Interviewer: The target is an exosome protein from unclassified Cenarchaeum.

Target sequence: MTDTPVIRLDIIIHATEDADKIFESIYQTLGINPEIFDTTQTRGHYRNPIIMATATLRKTDATRFISIFSDKLGIYQRDEITQTISTRISNSSLYLRLDRQEIIRNGSVILQDSGTIRIKIHVPIHNRRAEDVFADILCLY

Starting minibinder sequence: DWLLDLIEMLLRDTDSRRLRRRLRRIRRRYRALKRAGPGAMTPQTQFDIEDAVFAIIRQVERDLEAQ

The two are predicted to dock like this:
Amino acid sequence: MTDTPVIRLDIIIHATEDADKIFESIYQTLGINPEIFDTTQTRGHYRNPIIMATATLRKTDATRFISIFSDKLGIYQRDEITQTISTRISNSSLYLRLDRQEIIRNGSVILQDSGTIRIKIHVPIHNRRAEDVFADILCLY
Amino acid sequence: DWLLDLIEMLLRDTDSRRLRRRLRRIRRRYRALKRAGPGAMTPQTQFDIEDAVFAIIRQVERDLEAQ
Repeated sequence: MTDTPVIRLDIIIHATEDADKIFESIYQTLGINPEIFDTTQTRGHYRNPIIMATATLRKTDATRFISIFSDKLGIYQRDEITQTISTRISNSSLYLRLDRQEIIRNGSVILQDSGTIRIKIHVPIHNRRAEDVFADILCLY
Repeated sequence: DWLLDLIEMLLRDTDSRRLRRRLRRIRRRYRALKRAGPGAMTPQTQFDIEDAVFAIIRQVERDLEAQ
């Protein structure tokens, strides 16, 4: 029996940013409807409020996201993930961060280690190298 | 550094001694990892630290909603 991955996507939005534009850009690029996000905002009159938005994708939603995400990965991004994949994996999960400005400007999936779009892909792994499992999931080859 | 800025903001505005102590512990760990240089802050560790701060924000919001 093949388990489907569980995917968590987090967006961290600062007070000076246009949240609606960010959610729309993610919808157009990654296919995640803004309504799926569970959002939390810092309360009160904080000087620099932050919106934290989390989407958890399971079953068919996870499969659809993986297909879209894998299709958006260009040759350079695939190579970067492949070369660094062991440093991005822990406890049956793959951790990635994306450049939000590239999504907003170009609808492009570009890895950015300081990025505020966070992706965690979890799948139970038994008796296999985690690197091989995640390379298969993302169709890196 | 947006995470340090967020932690400092929360420390100013959070009344709970327990939550402030948790925030100071997180801040200390984050600063130590940053001082340790490249490689000390793995992608998982960065997620975990950010998640710990976000959990505090969610706890504050849950407490406010219960009032």

Designer: All structures and effects on binding here are computed predictions, untested by experiment.

Interviewer: The first candidate is I57A, in the binder's helix 3. What happens?

Designer: Ile57 rests against the target's Met52. The candidate is superior by the score and becomes the parent sequence. Ala57 only grazes target Asn48, but binder Gln44 gains a hydrogen bond to target Asn91 as several contacts rearrange. A smaller side chain may let the helix settle differently.

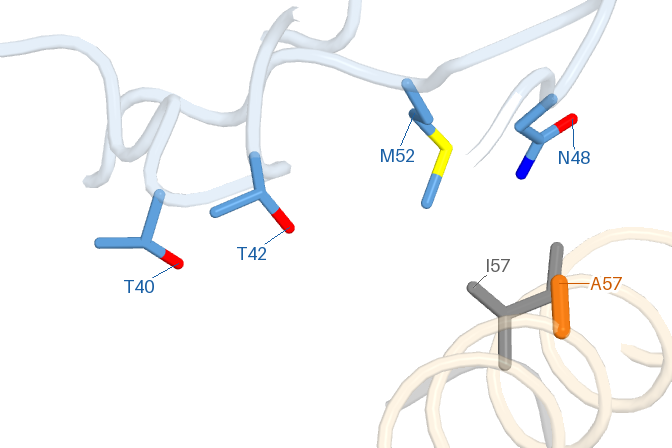
I57A, with the old side chain gray, the new one orange, and target Thr40, Thr42, Asn48 and Met52 blue. These views use one predicted model apiece and draw its polar contacts as dashes; some don't hold up in repeat predictions, and the text doesn't count them.

Interviewer: What about D13I with F47A?

Designer: Asp13, in helix 1, brushes target Tyr46, while Phe47, in helix 3, lies against target Tyr95, Arg97, Arg118 and Ile119. This pair is far inferior by the score. Ile13 meets target Arg43, and Ala47 keeps only Tyr95, losing a backbone hydrogen bond to Arg118. Removing the ring is the likelier cause, though neither substitution is isolated.

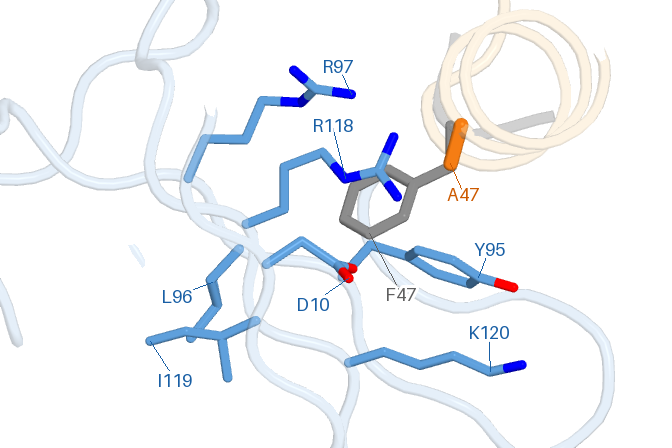
F47A beside target Tyr95, Arg97, Arg118 and Ile119.

Interviewer: And P43I with Q44S, in helix 3?

Designer: Both old residues touch target Tyr95, and Gln44 hydrogen-bonds to target Ser90 and Asn91. The score is about level, so the parent sequence stays. In a shifted pose, Ile43 adds target Arg88, while Ser44 loses the hydrogen bonds. Gain and loss may cancel.

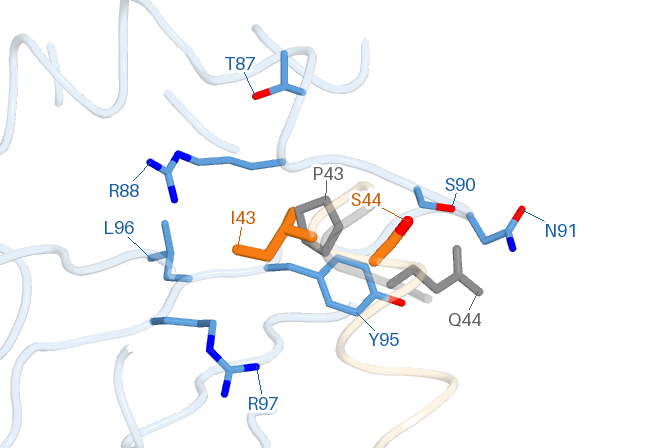
P43I and Q44S near target Arg88, Ser90, Asn91 and Tyr95.

Interviewer: How does E61S fare?

Designer: Glu61, late in helix 3, leans on target Tyr46. The score is essentially unchanged, and the substitution is not kept. Serine touches the same tyrosine, suggesting that the charge contributes little in this pose.

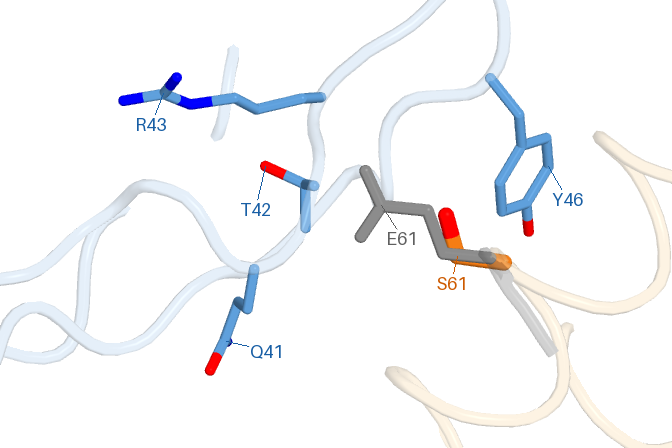
E61S with target Gln41, Thr42, Arg43 and Tyr46.

Interviewer: Suppose helix 3 takes E50K and L64I.

Designer: Glu50 forms salt bridges with target Arg97 and Arg118, and Leu64 contacts target Tyr46. By the score, this is far inferior. No reliable binding arrangement is predicted, so the new contacts are unknown. Lysine facing arginines would plausibly be repelled, although L64I may contribute.

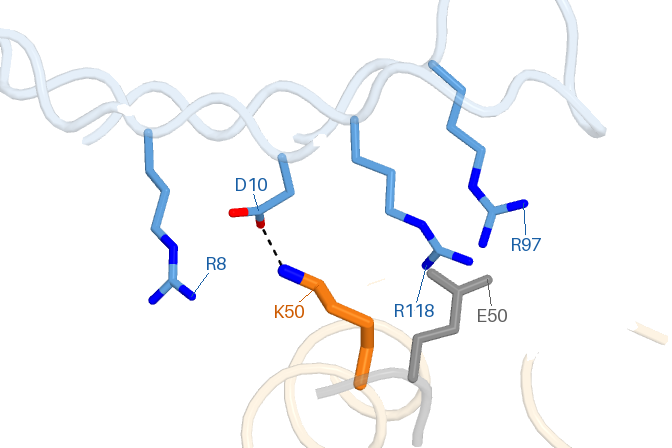
E50K among target Arg8, Asp10, Arg97 and Arg118.

Interviewer: What does M9R do in helix 1?

Designer: Met9 sits against target Pro49. Arginine is inferior by the score. It adds contacts with target Tyr46, Asn48 and Ile50, including a hydrogen bond to the Asn48 backbone, but binder Pro43, Gln44 and Phe54 lose contacts. Accommodating the long, charged side chain may disturb helix 3.

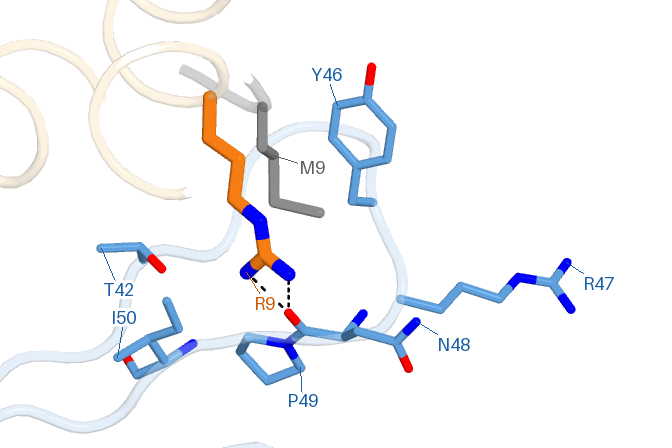
M9R beside target Tyr46, Asn48, Pro49 and Ile50.

Interviewer: And D51L, in helix 3?

Designer: Asp51 pairs with target Arg8 and Arg118, close to the target's like-charged Asp10. The substitution is far inferior by the score, and the model cannot place the binder with confidence. Leucine cannot form salt bridges, which apparently matter more than any repulsion from Asp10.

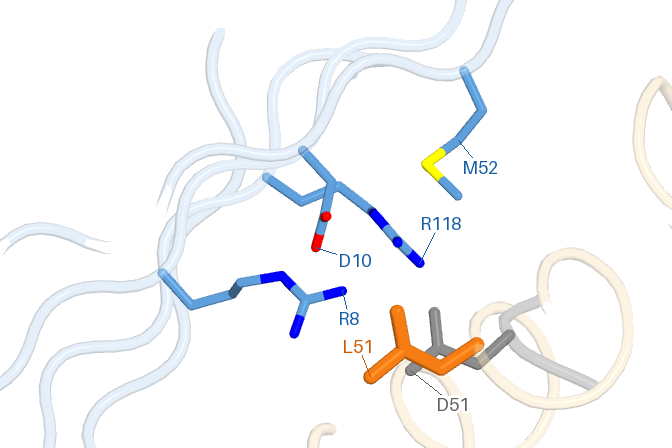
D51L with target Arg8, Asp10, Met52 and Arg118.

Interviewer: What comes of W2F with P43S?

Designer: Trp2, in helix 1, covers target Ile12 and Ile50, and Pro43 touches target Tyr95. The score rates the pair inferior. Both replacements keep those partners, and Phe2 adds target His14, while binder Phe54 leaves Ile50. The contacts offer no clear explanation.

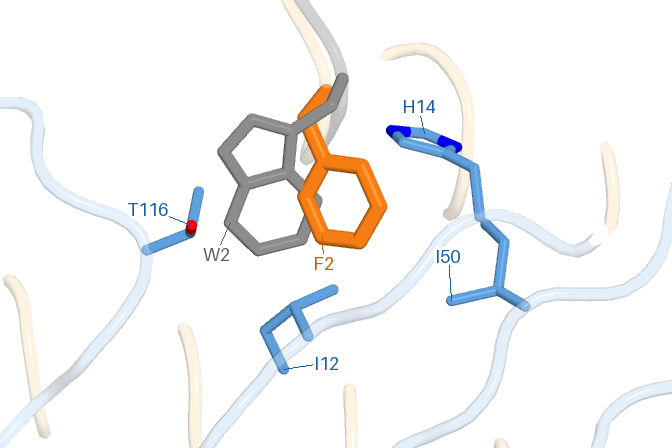
W2F near target Ile12, His14 and Ile50.

Interviewer: How about E50Y with E61Q?

Designer: Glu50 bridges target Arg97 and Arg118, and Glu61 meets target Tyr46. This candidate is far inferior by the score. The binder shifts, with Tyr50 against target Ile12 and Arg118, and Gln61 against target Thr40. Binder Asp51 also loses its bridge to Arg118, so lost charge pairing is the probable cause.

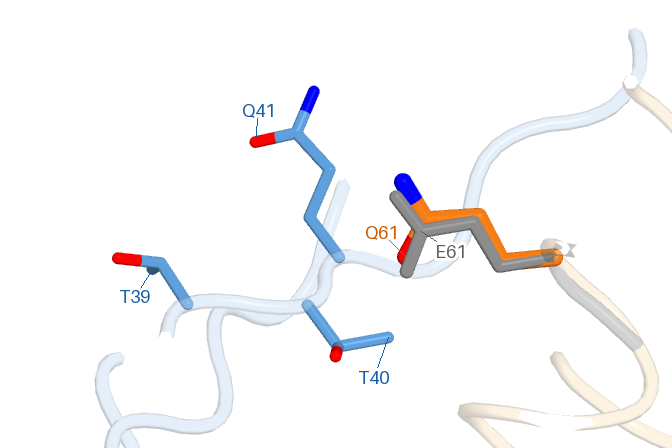
E61Q near target Thr39, Thr40 and Gln41, with the old binder laid onto the new pose.

Interviewer: What if helix 1 takes D5E and R12E?

Designer: Neither Asp5 nor Arg12 has a lasting contact with the target. Together the substitutions are superior by the score, and both enter the parent sequence. The pose shifts, Glu5 hydrogen-bonds to target His14, and Glu12 forms a salt bridge with target Arg47. Longer reach and a complementary charge may each help.

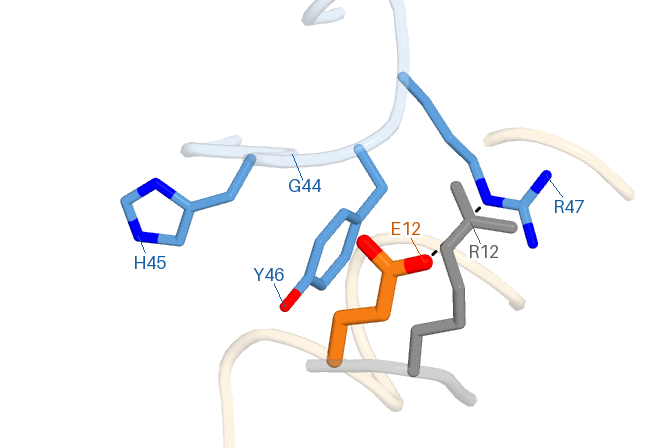
R12E beside target Gly44, His45, Tyr46 and Arg47.

Interviewer: From that parent sequence, what does F47R do?

Designer: Phe47 now nestles among target Arg8, Tyr95, Arg118 and Lys120. Arginine proves far inferior by the score. Only the Tyr95 contact survives, and the backbone hydrogen bond to Arg118 goes. These positive surroundings probably accept a neutral ring but repel another positive charge.

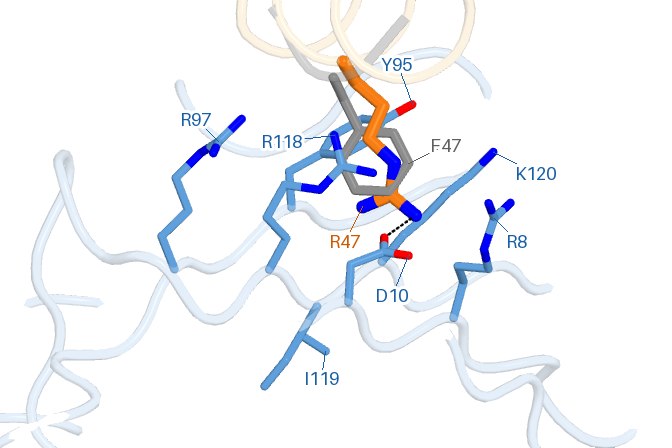
F47R among target Arg8, Tyr95, Arg118 and Lys120.

Interviewer: And E5W with E61I?

Designer: Glu5 hydrogen-bonds to target His14, and Glu61 to the backbone of target Gln41. The result is inferior by the score. Trp5 spreads over target His14, Arg47, Asn48 and Ile50, bonding to the Asn48 backbone, and Ile61 lies along target Thr40 to Thr42. The added bulk may not repay the loss of the original hydrogen bonds.

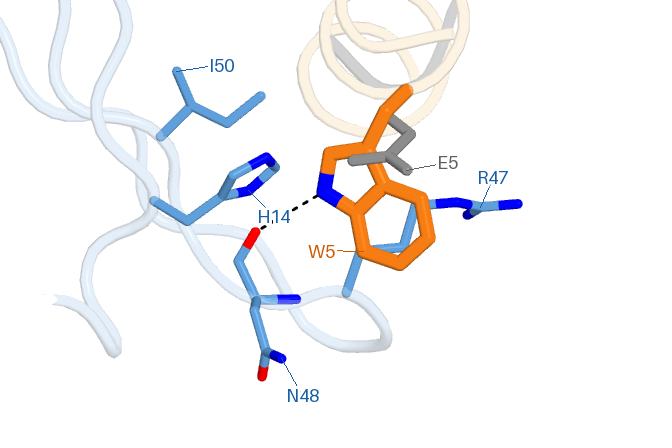
E5W with target His14, Arg47, Asn48 and Ile50.

Interviewer: What happens with D13Q and D51E?

Designer: Asp13 bonds to the target backbone at Arg43 and Gly44, and Asp51 pairs with target Arg8 and Arg118. By the score, the candidate is inferior. Gln13 loses the Gly44 bond, Glu51 keeps the salt bridges, and binder Arg58 comes near the like-charged Arg8. The shorter aspartates may fit better at either site or both.

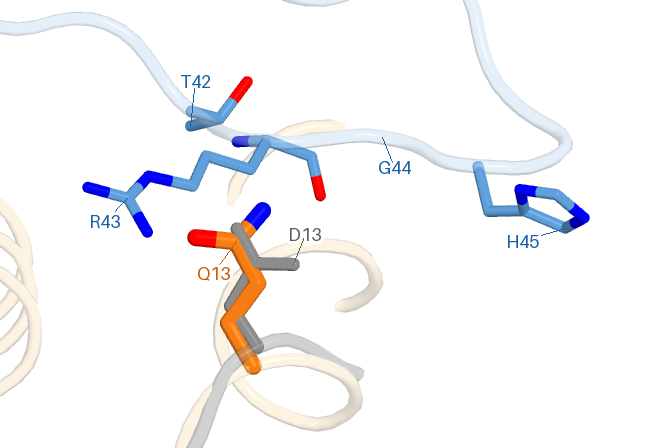
D13Q beside target Thr42, Arg43 and Gly44.

Interviewer: How do E8S and L64F compare?

Designer: Glu8, in helix 1, touches target Arg47, and Leu64 now touches target Arg43. The candidate roughly ties by the score and is not carried forward. Ser8 hydrogen-bonds to Arg47 and Phe64 stays on Arg43, while binder Met9 and Glu61 lose interactions. It looks like an even trade.

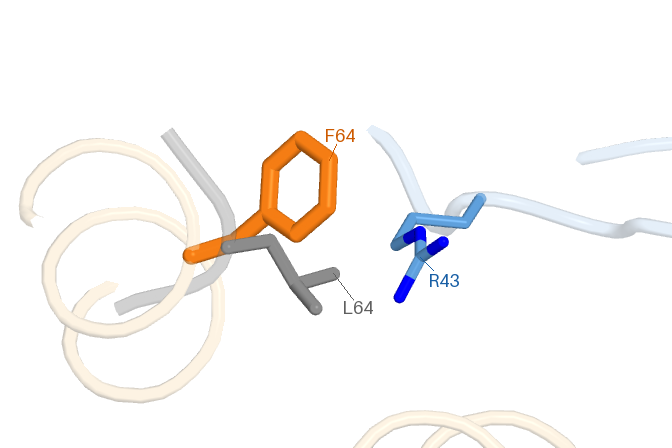
L64F next to target Arg43.

Interviewer: What about E8N with F47P?

Designer: Glu8 rests on target Arg47, and Phe47 on target Arg8, Tyr95, Arg118 and Lys120. The score marks this as far inferior. Asn8 scarcely reaches Arg47, and Pro47 retains only Tyr95 and the backbone bond to Arg118. As with alanine and arginine, the missing ring is the likely problem.

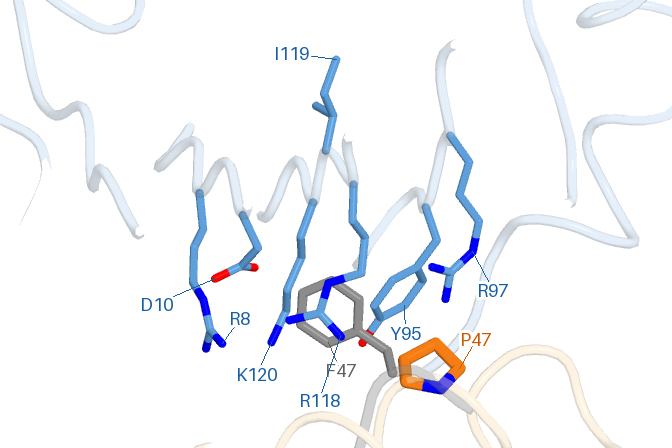
F47P among target Arg8, Tyr95, Arg118 and Lys120.

Interviewer: And L6W with Q44T?

Designer: Leu6, in helix 1, contacts target Met52, and Gln44 bonds to target Ser90 and Asn91. This pair is inferior by the score. Trp6 adds target Ile50 and Thr44 adds target Arg88, but the glutamine's hydrogen bonds vanish, as does binder Phe47's backbone bond to target Arg118. Either substitution could be unseating helix 3.

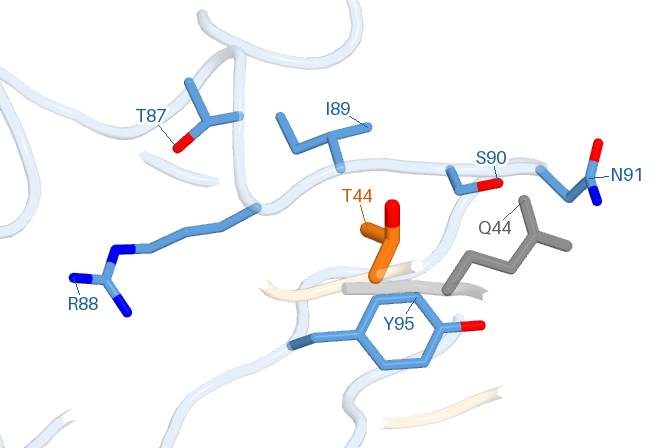
Q44T near target Arg88, Ser90, Asn91 and Tyr95.

Interviewer: What does W2F do alongside E61H?

Designer: Trp2 touches target Ile12, while Glu61 meets target Thr40 and the Gln41 backbone. The combination comes out inferior by the score. Those contacts all persist, and only binder Phe54's contact with target Asp10 goes, which explains little. Both candidates containing W2F fall behind, hinting that the larger ring is preferred.

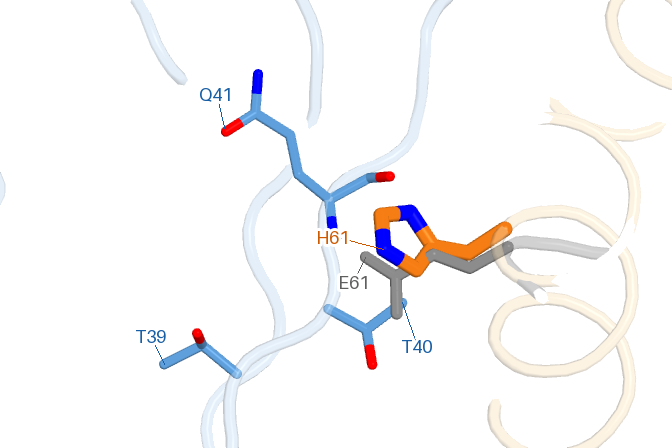
E61H beside target Thr39, Thr40 and Gln41.

Interviewer: How about F47Y with E50Y?

Designer: Phe47 and Glu50 both engage target Arg118, and Glu50 also pairs with target Arg97. By the score, this is far inferior. Tyr47 keeps most ring contacts and hydrogen-bonds to target Asp10, while Tyr50 lies on target Ile12 and Arg118 without salt bridges. Binder Asp51 again loses Arg118, pointing toward E50Y without isolating it.

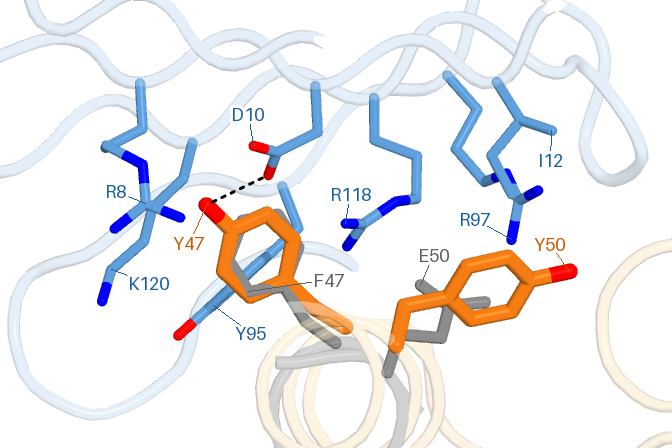
F47Y and E50Y with target Asp10, Ile12, Tyr95, Arg97 and Arg118.

Interviewer: And M9Q with P43F?

Designer: Met9 lies along the target loop from Thr42 toward Ile50, and Pro43 touches only target Tyr95. The candidate is superior by the score, and both substitutions are kept. Gln9 hydrogen-bonds to target Thr42 and the Asn48 backbone, while Phe43 reaches target Thr87, Arg88, Tyr95 and Asp113. A neutral amide may suit the loop's polar groups, and the ring covers more surface, but their contributions cannot be separated.

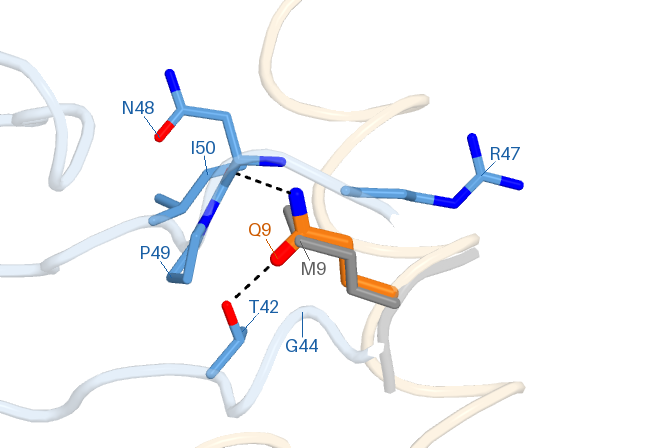
M9Q beside target Thr42, Gly44, Arg47, Asn48 and Ile50.

Interviewer: Which design is best overall?

Designer: That one, carrying D5E, M9Q, R12E, P43F and I57A. It is far superior to the start by the score, with a confidently predicted interface.

Final sequence: DWLLELIEQLLEDTDSRRLRRRLRRIRRRYRALKRAGPGAMTFQTQFDIEDAVFAIARQVERDLEAQ

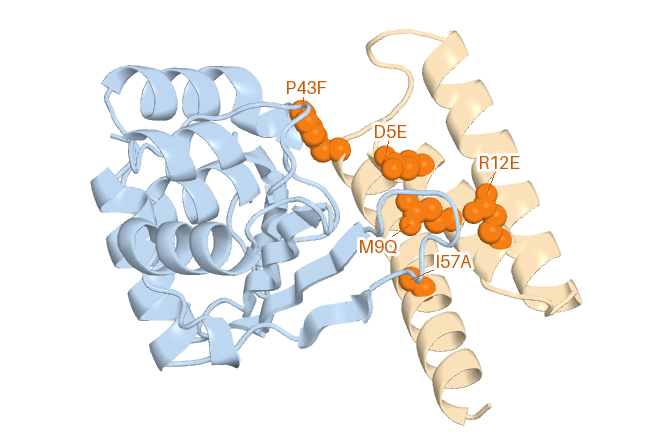
The whole final complex, with the target pale blue, the binder pale orange, and side chains that differ from the start as orange spheres.

Interviewer: So what does this target want from a binder?

Designer: On helix 3, the predictions favor Phe47 against the target's Tyr95 and Arg118, with acidic Glu50 and Asp51 facing the target's Arg8, Arg97 and Arg118. Around that core they favor a small residue at binder position 57 and, less certainly, a ring at 43 and a hydrogen-bonding glutamine at 44. Binder Trp2, Leu6 and Phe54 cover the target's hydrophobic Ile12, Ile50 and Met52.

Further along helix 1, they favor polar partners: Glu5 for target His14, Glu12 for target Arg47, and Gln9 and Asp13 for the target loop's backbone, though this evidence comes from paired substitutions. They disfavor removing the ring at binder position 47, losing the acids at 50 or 51, and placing positive charge at 9, 47 or 50. Extra bulk also tends to fare poorly in the predictions when existing hydrogen bonds or salt bridges are lost along with it.